Mutating a minibinder against an Actinomycetes HEPN domain protein

The target is a HEPN domain-containing protein from Actinomycetes.

Target sequence: MTRRAARFVDRRSTIRKQLAEIDSIILLAGETDELVARGYLEQFAVVRLSGFIESSVGHMVHGYLEENAAYRVRSFGKRQTERLPSMSPENLEQLVSSFDSDWAATLTEYLARDENRQTLSNLIGARHALAHGSATNVSGSLLRQYHRVAESIVQLLEDMFLPLKKA

Starting binder sequence: MTLEEKGREILQSKSAKELYKEFKRKVKDILKKNPNNPESDALVRLLKVFRNALKSGDFDPLDIYLIIQLFEPFMKKIK

Folding the sequences together gives this model.
């Protein structure tokens, strides 16, 4: 395994650790019978899932720049991506297309399947509603849909930004 | 001003860890007054989740602020 591949494995491991922590929040919510408390834990999971996508994209962009960009381009690129927008489908497509049009086409194809575009849009919207003081409860089944899309989107993007090569 | 804008402003002078400590103190005060309330028990479980998130270090501090603000009205009703 090259040093580049080893660094990508490390970043992928960090991303997976964050997702596992969110899994524990979702599990705790499912074990909580008191309805008000369950609702708050579910909202916490929504915020963490939205943040997980943003954080993971940050890790992927910075990891890619560290391994593929010349020093001053790397420094500039990291500064330009220091604060990412919410990862709505449109913002995510725009970001990915700025790196590679074929990557963007693959992402758009994924978003067209299984209502993935709408599910991602709803997750980001639910976090935005909280940020504006208008959050509403989320069902356990919707939360699991959010989790599925967050996990699969991040896995798709990891293959683009943090590719592994085997000897 | 949105909660997000307020949170970014506060995070210029307070860390997510400091926000957690303030939140924890408030929860402990509620627990003293309401030791067997099911809603108080839920707050204890939430503190545990917050602490674990802070220990991981891979979180957006703004999200910690937003969740604390979500719970503030709820905690005021328990008091």
């Amino acid at each position: 395994m090259t040093r580049r591949a080893a660094r990508f494995v490390d970043r992928r491991s960090t991303i997976r650790k964050q997702l596992a922590e969110i899994d524990s929040i979702i599990l705790l919510a499912g074990e909580t019978d008191e309805l008000v408390a369950r609702g708050y834990l579910e909202q916490f999971a929504v915020v963490r899932l939205s943040g997980f996508i943003e954080s993971s994209v940050g890790h992927m962009v910075h990891g890619y720049l560290e391994e593929n960009a010349a020093y001053r381009v790397r420094s500039f690129g990291k500064r330009q991506t220091e604060r990412l927008p919410s990862m709505s489908p449109e913002n995510l497509e725009q970001l990915v297309s700025s790196f590679d049009s074929d990557w963007a086409a693959t992402l758009t194809e994924y978003l067209a399947r299984d209502e993935n575009r709408q599910t991602l849009s709803n997750l980001i919207g639910a976090r935005h509603a909280l940020a504006h003081g208008s959050a509403t409860n989320v069902s356990g089944s919707l939360l699991r849909q959010y989790h599925r899309v967050a996990e699969s989107i991040v896995q798709l993007l990891e293959d683009m930004f943090l590719p592994l090569k085997k000897a | 001003m949105t909660l997000e804008e307020k949170g970014r402003e506060i995070l210029q002078s307070k860390s997510a860890k400091e926000l957690y400590k303030e939140f924890k103190r408030k929860v402990k005060d509620i627990l003293k007054k309401n030791p067997n309330n099911p809603e108080s028990d839920a707050l204890v479980r939430l503190l545990k989740v917050f602490r674990n998130a802070l220990k991981s270090g891979d979180f957006d501090p703004l999200d910690i602020y937003l969740i604390i603000q979500l719970f503030e009205p709820f905690m005021k009703k328990i008091k």

All structures and outcomes here are computed predictions, not laboratory measurements.

Trial 1. What does the mutation N52->S do in the binder's third helix?

Prediction: The variant ranks about level with the starting design. N52 has no lasting contact with the target, and the shorter serine only grazes target E21, so there seems little to lose or gain. The starting design remains the current lead.

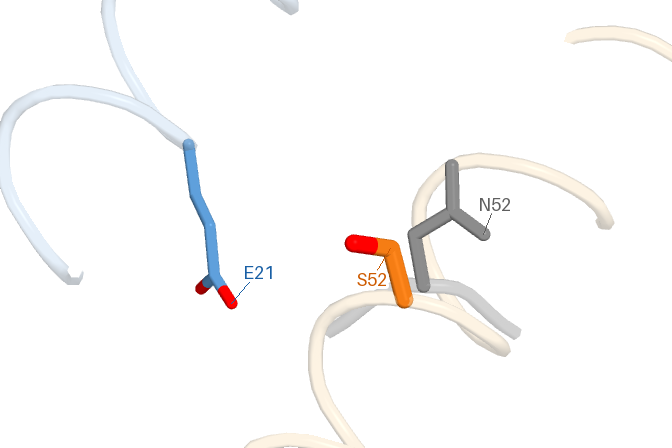
N52->S beside target E21, with the old side chain gray, the new one orange and the target blue. Only one of the repeated predictions is pictured each time, with dashes for its possible hydrogen bonds; some don't hold up in repeat predictions, and the text doesn't count them.

Trial 2. How does the binder fare with R8->N, L66->P and I67->V?

Prediction: It scores far below the current lead. Binder R8 sits near the like-charged target R83, while in the fourth helix L66 rests on target L130 and A131, and I67 on target F44 and V47. The variant cannot be placed reliably, so its contacts are unknown. Proline lacks the backbone hydrogen a helix needs and may distort this one, but its effect is not isolated.

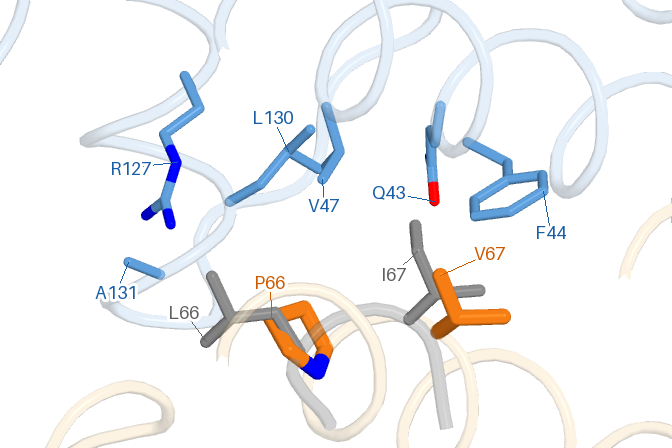
I67->V and L66->P with target F44, V47, L130 and A131.

Trial 3. What happens with L66->Y alone?

Prediction: The mutation is expected to hurt. Leucine lies against target L130 and A131, whereas tyrosine yields no dependable binding arrangement. With the binder seated this way and its other residues unchanged, a larger ring with a polar tip may be hard to accommodate.

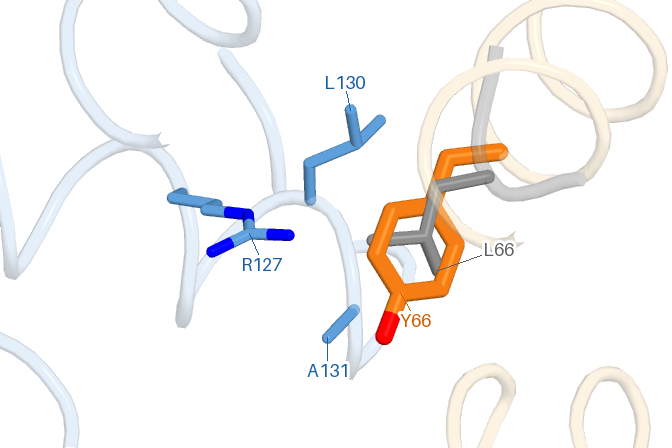
L66->Y with target R127, L130 and A131.

Trial 4. What about L62->Y, one turn earlier in the same helix?

Prediction: This variant ranks worse. Binder L62 only brushes target R127, yet with tyrosine there the binder's placement becomes uncertain. So faint a contact does not explain the loss.

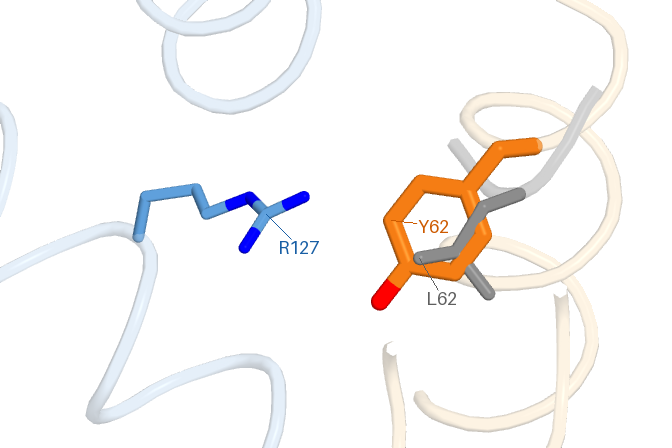
L62->Y beside target R127.

Trial 5. What is the effect of combining I67->V, F71->Y and F74->T?

Prediction: The calculation strongly disfavors the set. Binder I67 contacts target F44 and V47, and both phenylalanines lean on target Y40. No trustworthy complex emerges afterward. Valine and threonine offer less nonpolar surface and tyrosine adds a hydroxyl, so together they probably erode the fourth helix's hydrophobic face.

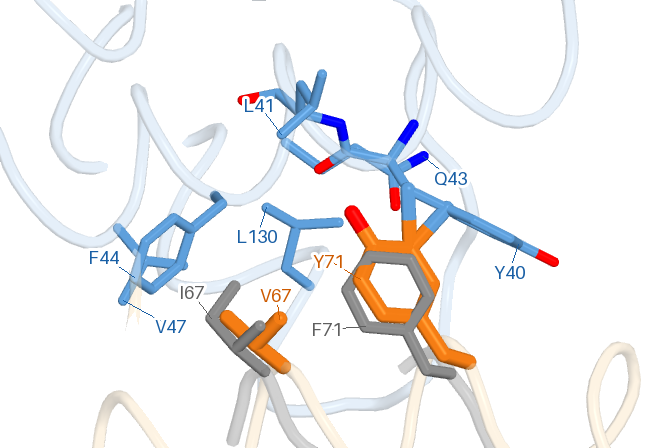
I67->V and F71->Y with target Y40, F44 and V47.

Trial 6. Where does a binder carrying R8->P, D60->S and F71->A rank?

Prediction: It ranks worse than the current lead. The mutations remove two possible repulsions, binder R8 with target R83 and binder D60 with target E54, but the variant has no clear position on the target. A proline in the first helix, or the loss of the ring against target Y40, may outweigh any relief.

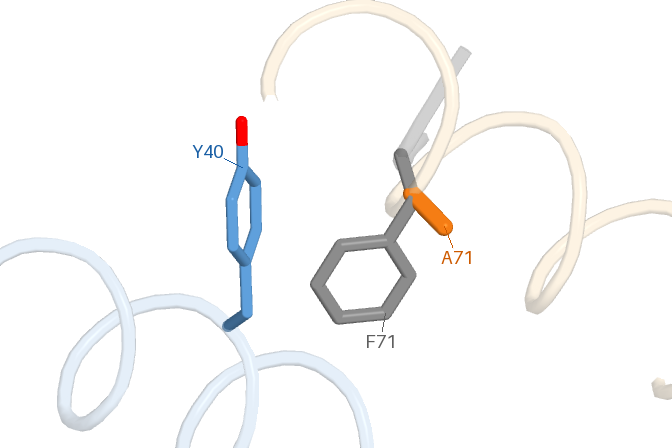
F71->A beside target Y40.

Trial 7. What follows from R8->E, P38->L and R45->E?

Prediction: The predicted effect is strongly negative. Binder R8 is near target R83, P38 has no stable partner, and R45 lies on target L28. The new contacts cannot be read with confidence. Glutamate at 45 might repel nearby target E31, though any of the three mutations could be responsible.

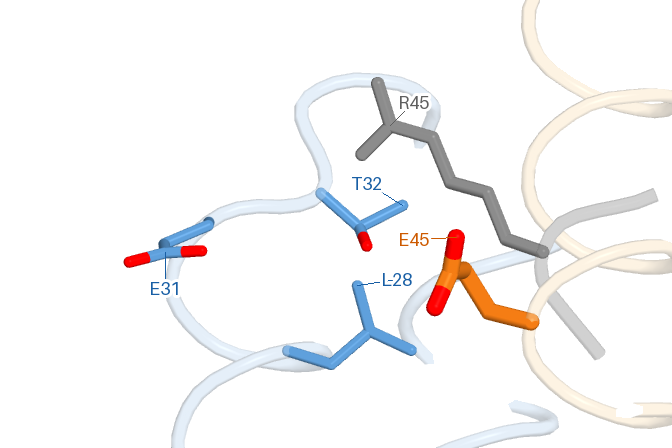
R45->E with target L28, E31 and T32.

Trial 8. What does A53->V do in the third helix?

Prediction: The variant scores far above the starting design and becomes the current lead. Alanine scarcely reaches target R48, while valine packs against it, plausibly because its extra methyl groups fill a gap beside the arginine's long side chain.

The binder also shifts. Its L3 gains target G133, L46 gains target L28, and N52 gains target E21. Binder L46 and V49 leave target F44, and binder E39 moves away from the like-charged target E34. In this arrangement binder L66 lies on target F44 and V47, and binder D63 pairs with target R48 instead of R127. The gain may owe as much to this reseating as to the valine's own contact.

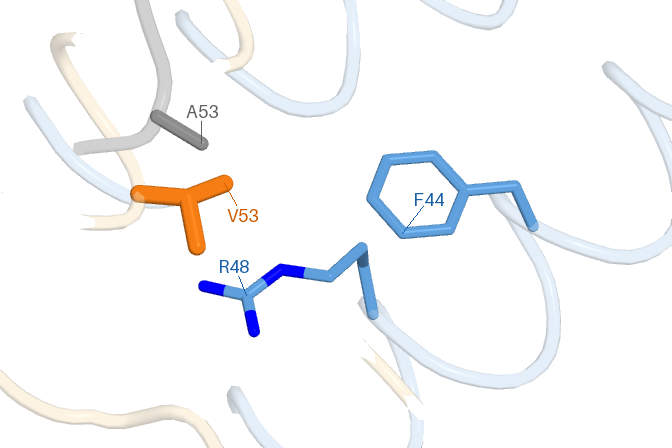
A53->V with target F44 and R48.

Trial 9. With V53 in place, what comes of E39->Y, N52->S and L66->Y?

Prediction: These mutations are expected to hurt considerably. Binder Y39 reaches target E34, where glutamate had no steady contact, but S52 nearly loses touch with target E21. The binder shifts again, and position 66 trades target F44 and V47 for L130 and A131. Binder L46 also returns from target L28 to F44, suggesting that the earlier reseating is partly undone.

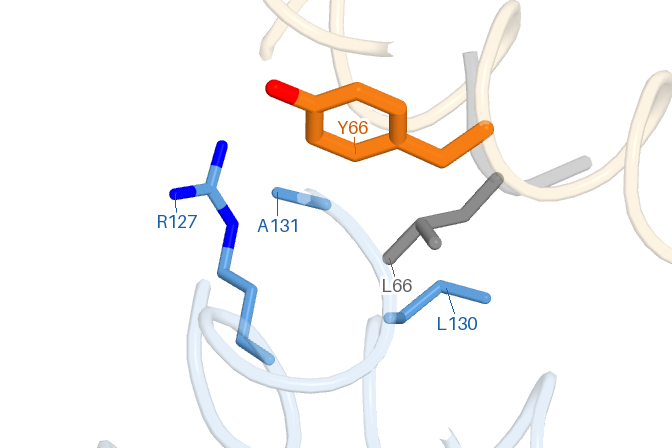
L66->Y with target R127, L130 and A131, the old binder superimposed on the new pose.

Trial 10. How do R45->Y, D60->E and Q69->K change the ranking?

Prediction: The variant ranks far worse. Binder Y45 keeps target L28 and adds S24, but loses the arginine's salt bridge to target E31. In the binder's loop, E60 retains the bridge to target R127 while approaching the like-charged E54. Binder K69 settles on target Y40, which glutamine only skimmed. Binder L46 and V49 also lose target L28 and I25, respectively. Poorer charge pairing and lost packing may both contribute.

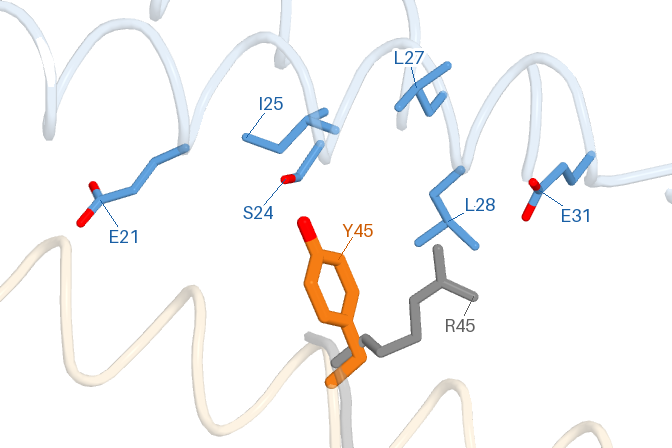
R45->Y with target S24, L28 and E31.

Trial 11. What results from L62->W, D63->Y and I67->V?

Prediction: The set is heavily disfavored by the calculation. In the current lead, L62 fits against target V47 and A131, D63 forms a salt bridge with target R48, and I67 touches target F44. The variant's docking is unresolved. Tyrosine cannot replace the aspartate's charge, and two large rings may crowd the interface.

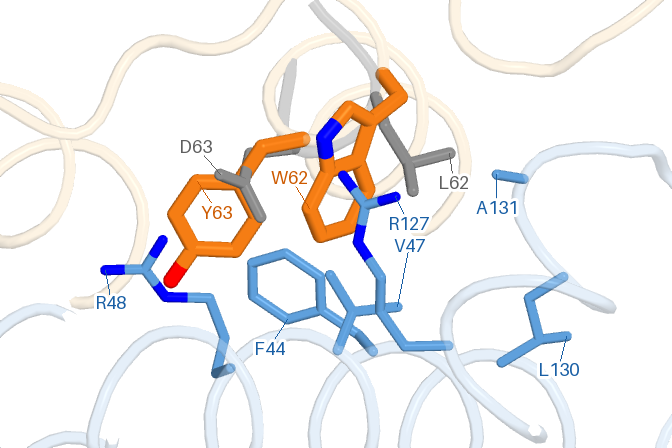
L62->W and D63->Y with target V47, R48 and A131, the variant superimposed on the earlier pose.

Trial 12. How does the binder respond to L3->N, N52->S and P73->V?

Prediction: It ranks better, and all three mutations join V53 in the current lead. In the first helix, N3 gives up leucine's packing on target G133, keeps the backbone hydrogen bond to target A131, and adds a hydrogen bond to the backbone of target L130. Neighboring binder E4 gains its own backbone bond to A131.

Binder S52 now hydrogen-bonds to target E21, where asparagine simply packed, and V73 covers target A37 and Y40 as proline did. The added hydrogen bonds are a plausible source of the gain, but no single mutation can be credited.

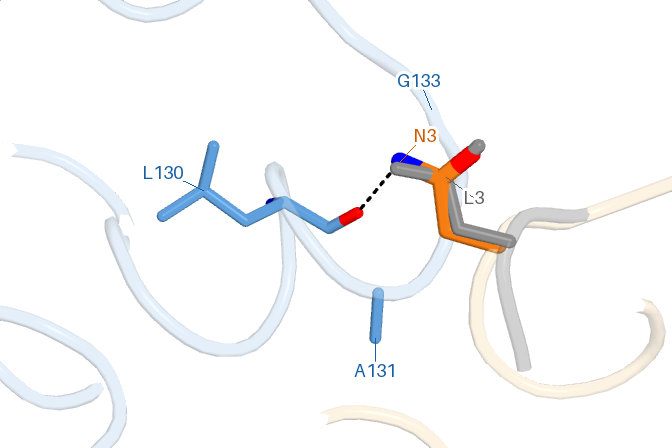
L3->N with target L130, A131 and G133.

Trial 13. What does D58->I do in the loop before the fourth helix?

Prediction: The score is essentially unchanged, and the current lead keeps D58. Isoleucine loses the hydrogen bonds to target Q18 and S55, but preserves the packing on S55 and the backbone hydrogen bond to target R48. The aspartate's side-chain bonds may add little because they replace similar bonds to water.

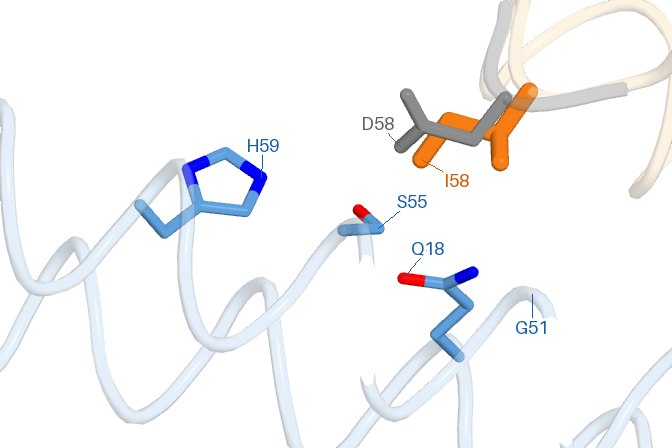
D58->I with target Q18, S55 and H59.

Trial 14. What is the outcome of R45->T, L66->F and L70->Y?

Prediction: The variant scores far below the current lead. Binder T45 still touches target L28 but cannot form the salt bridge to E31. Binder F66 keeps target Y40, F44 and V47 and adds Q43 and L130. Binder Y70 retains target L41 but leaves Y40 and F44 for A37. The losses at 45 and 70 may outweigh the broader contact at 66.

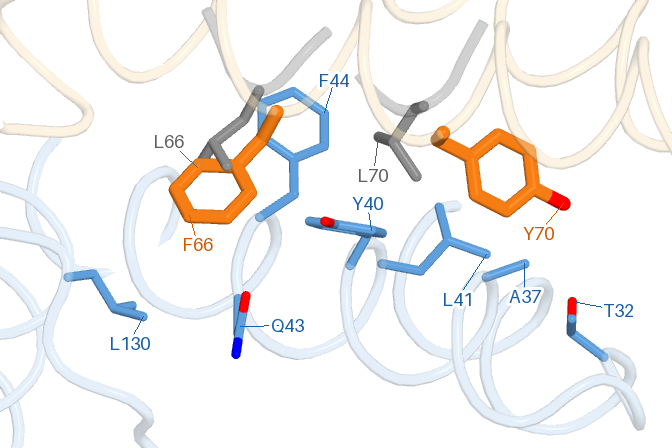
L66->F and L70->Y with target A37, Y40, L41 and F44.

Trial 15. How does a binder with L66->Y, I67->L and L70->I compare?

Prediction: It ranks about the same, so the current lead stands. Binder L67 still contacts target F44, and I70 still contacts target Y40, L41 and F44. Binder Y66 keeps leucine's partners and adds a hydrogen bond to target Q43, while binder L62 loses target L130. Set beside trials 3 and 9, this suggests that tolerance for tyrosine at 66 depends on its neighbors and on how the binder sits.

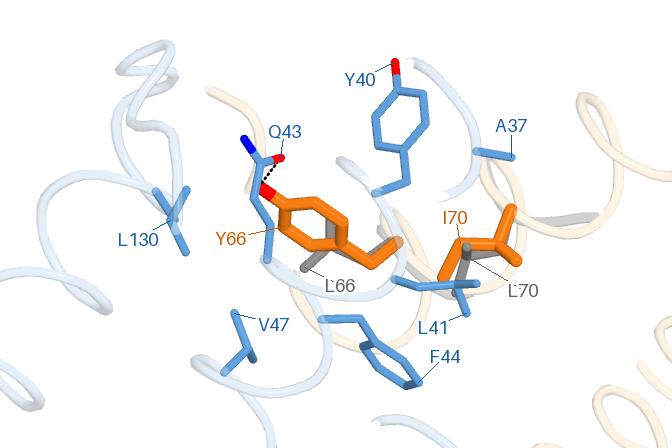
L66->Y and L70->I with target Y40, L41, Q43, F44 and V47.

The best design overall comes from trial 12. It carries L3->N, N52->S, A53->V and P73->V, ranks far better than the start, and has a confidently predicted interface.

Final binder sequence: MTNEEKGREILQSKSAKELYKEFKRKVKDILKKNPNNPESDALVRLLKVFRSVLKSGDFDPLDIYLIIQLFEVFMKKIK

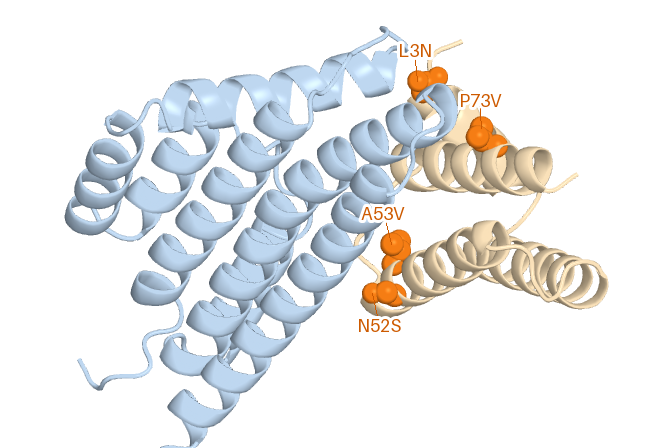
The final complex, with the target pale blue, the binder pale orange and side chains that differ from the start as orange spheres.

For this target, the predictions favor a hydrophobic helix face, built from binder positions 62, 66, 67, 70, 73 and 74, over target A37, Y40, L41, F44 and V47. Leucine or isoleucine appears suitable at 67 and 70. The clearest single preference is valine over alanine at binder 53, against target R48.

Around that core, the favored design pairs binder R45, D60 and D63 with target E31, R127 and R48, respectively. Small polar side chains at binder 3 and 52 hydrogen-bond to the target's L130 backbone and to E21, while position 58 accepts either aspartate or isoleucine.

The predictions disfavor tyrosine at binder 62 or 66 in the starting design. They also disfavor combinations that put proline at 8 or 66, shrink I67 to valine, replace F71, or remove the charge at 45 or 63, although none of those mutations is tested alone.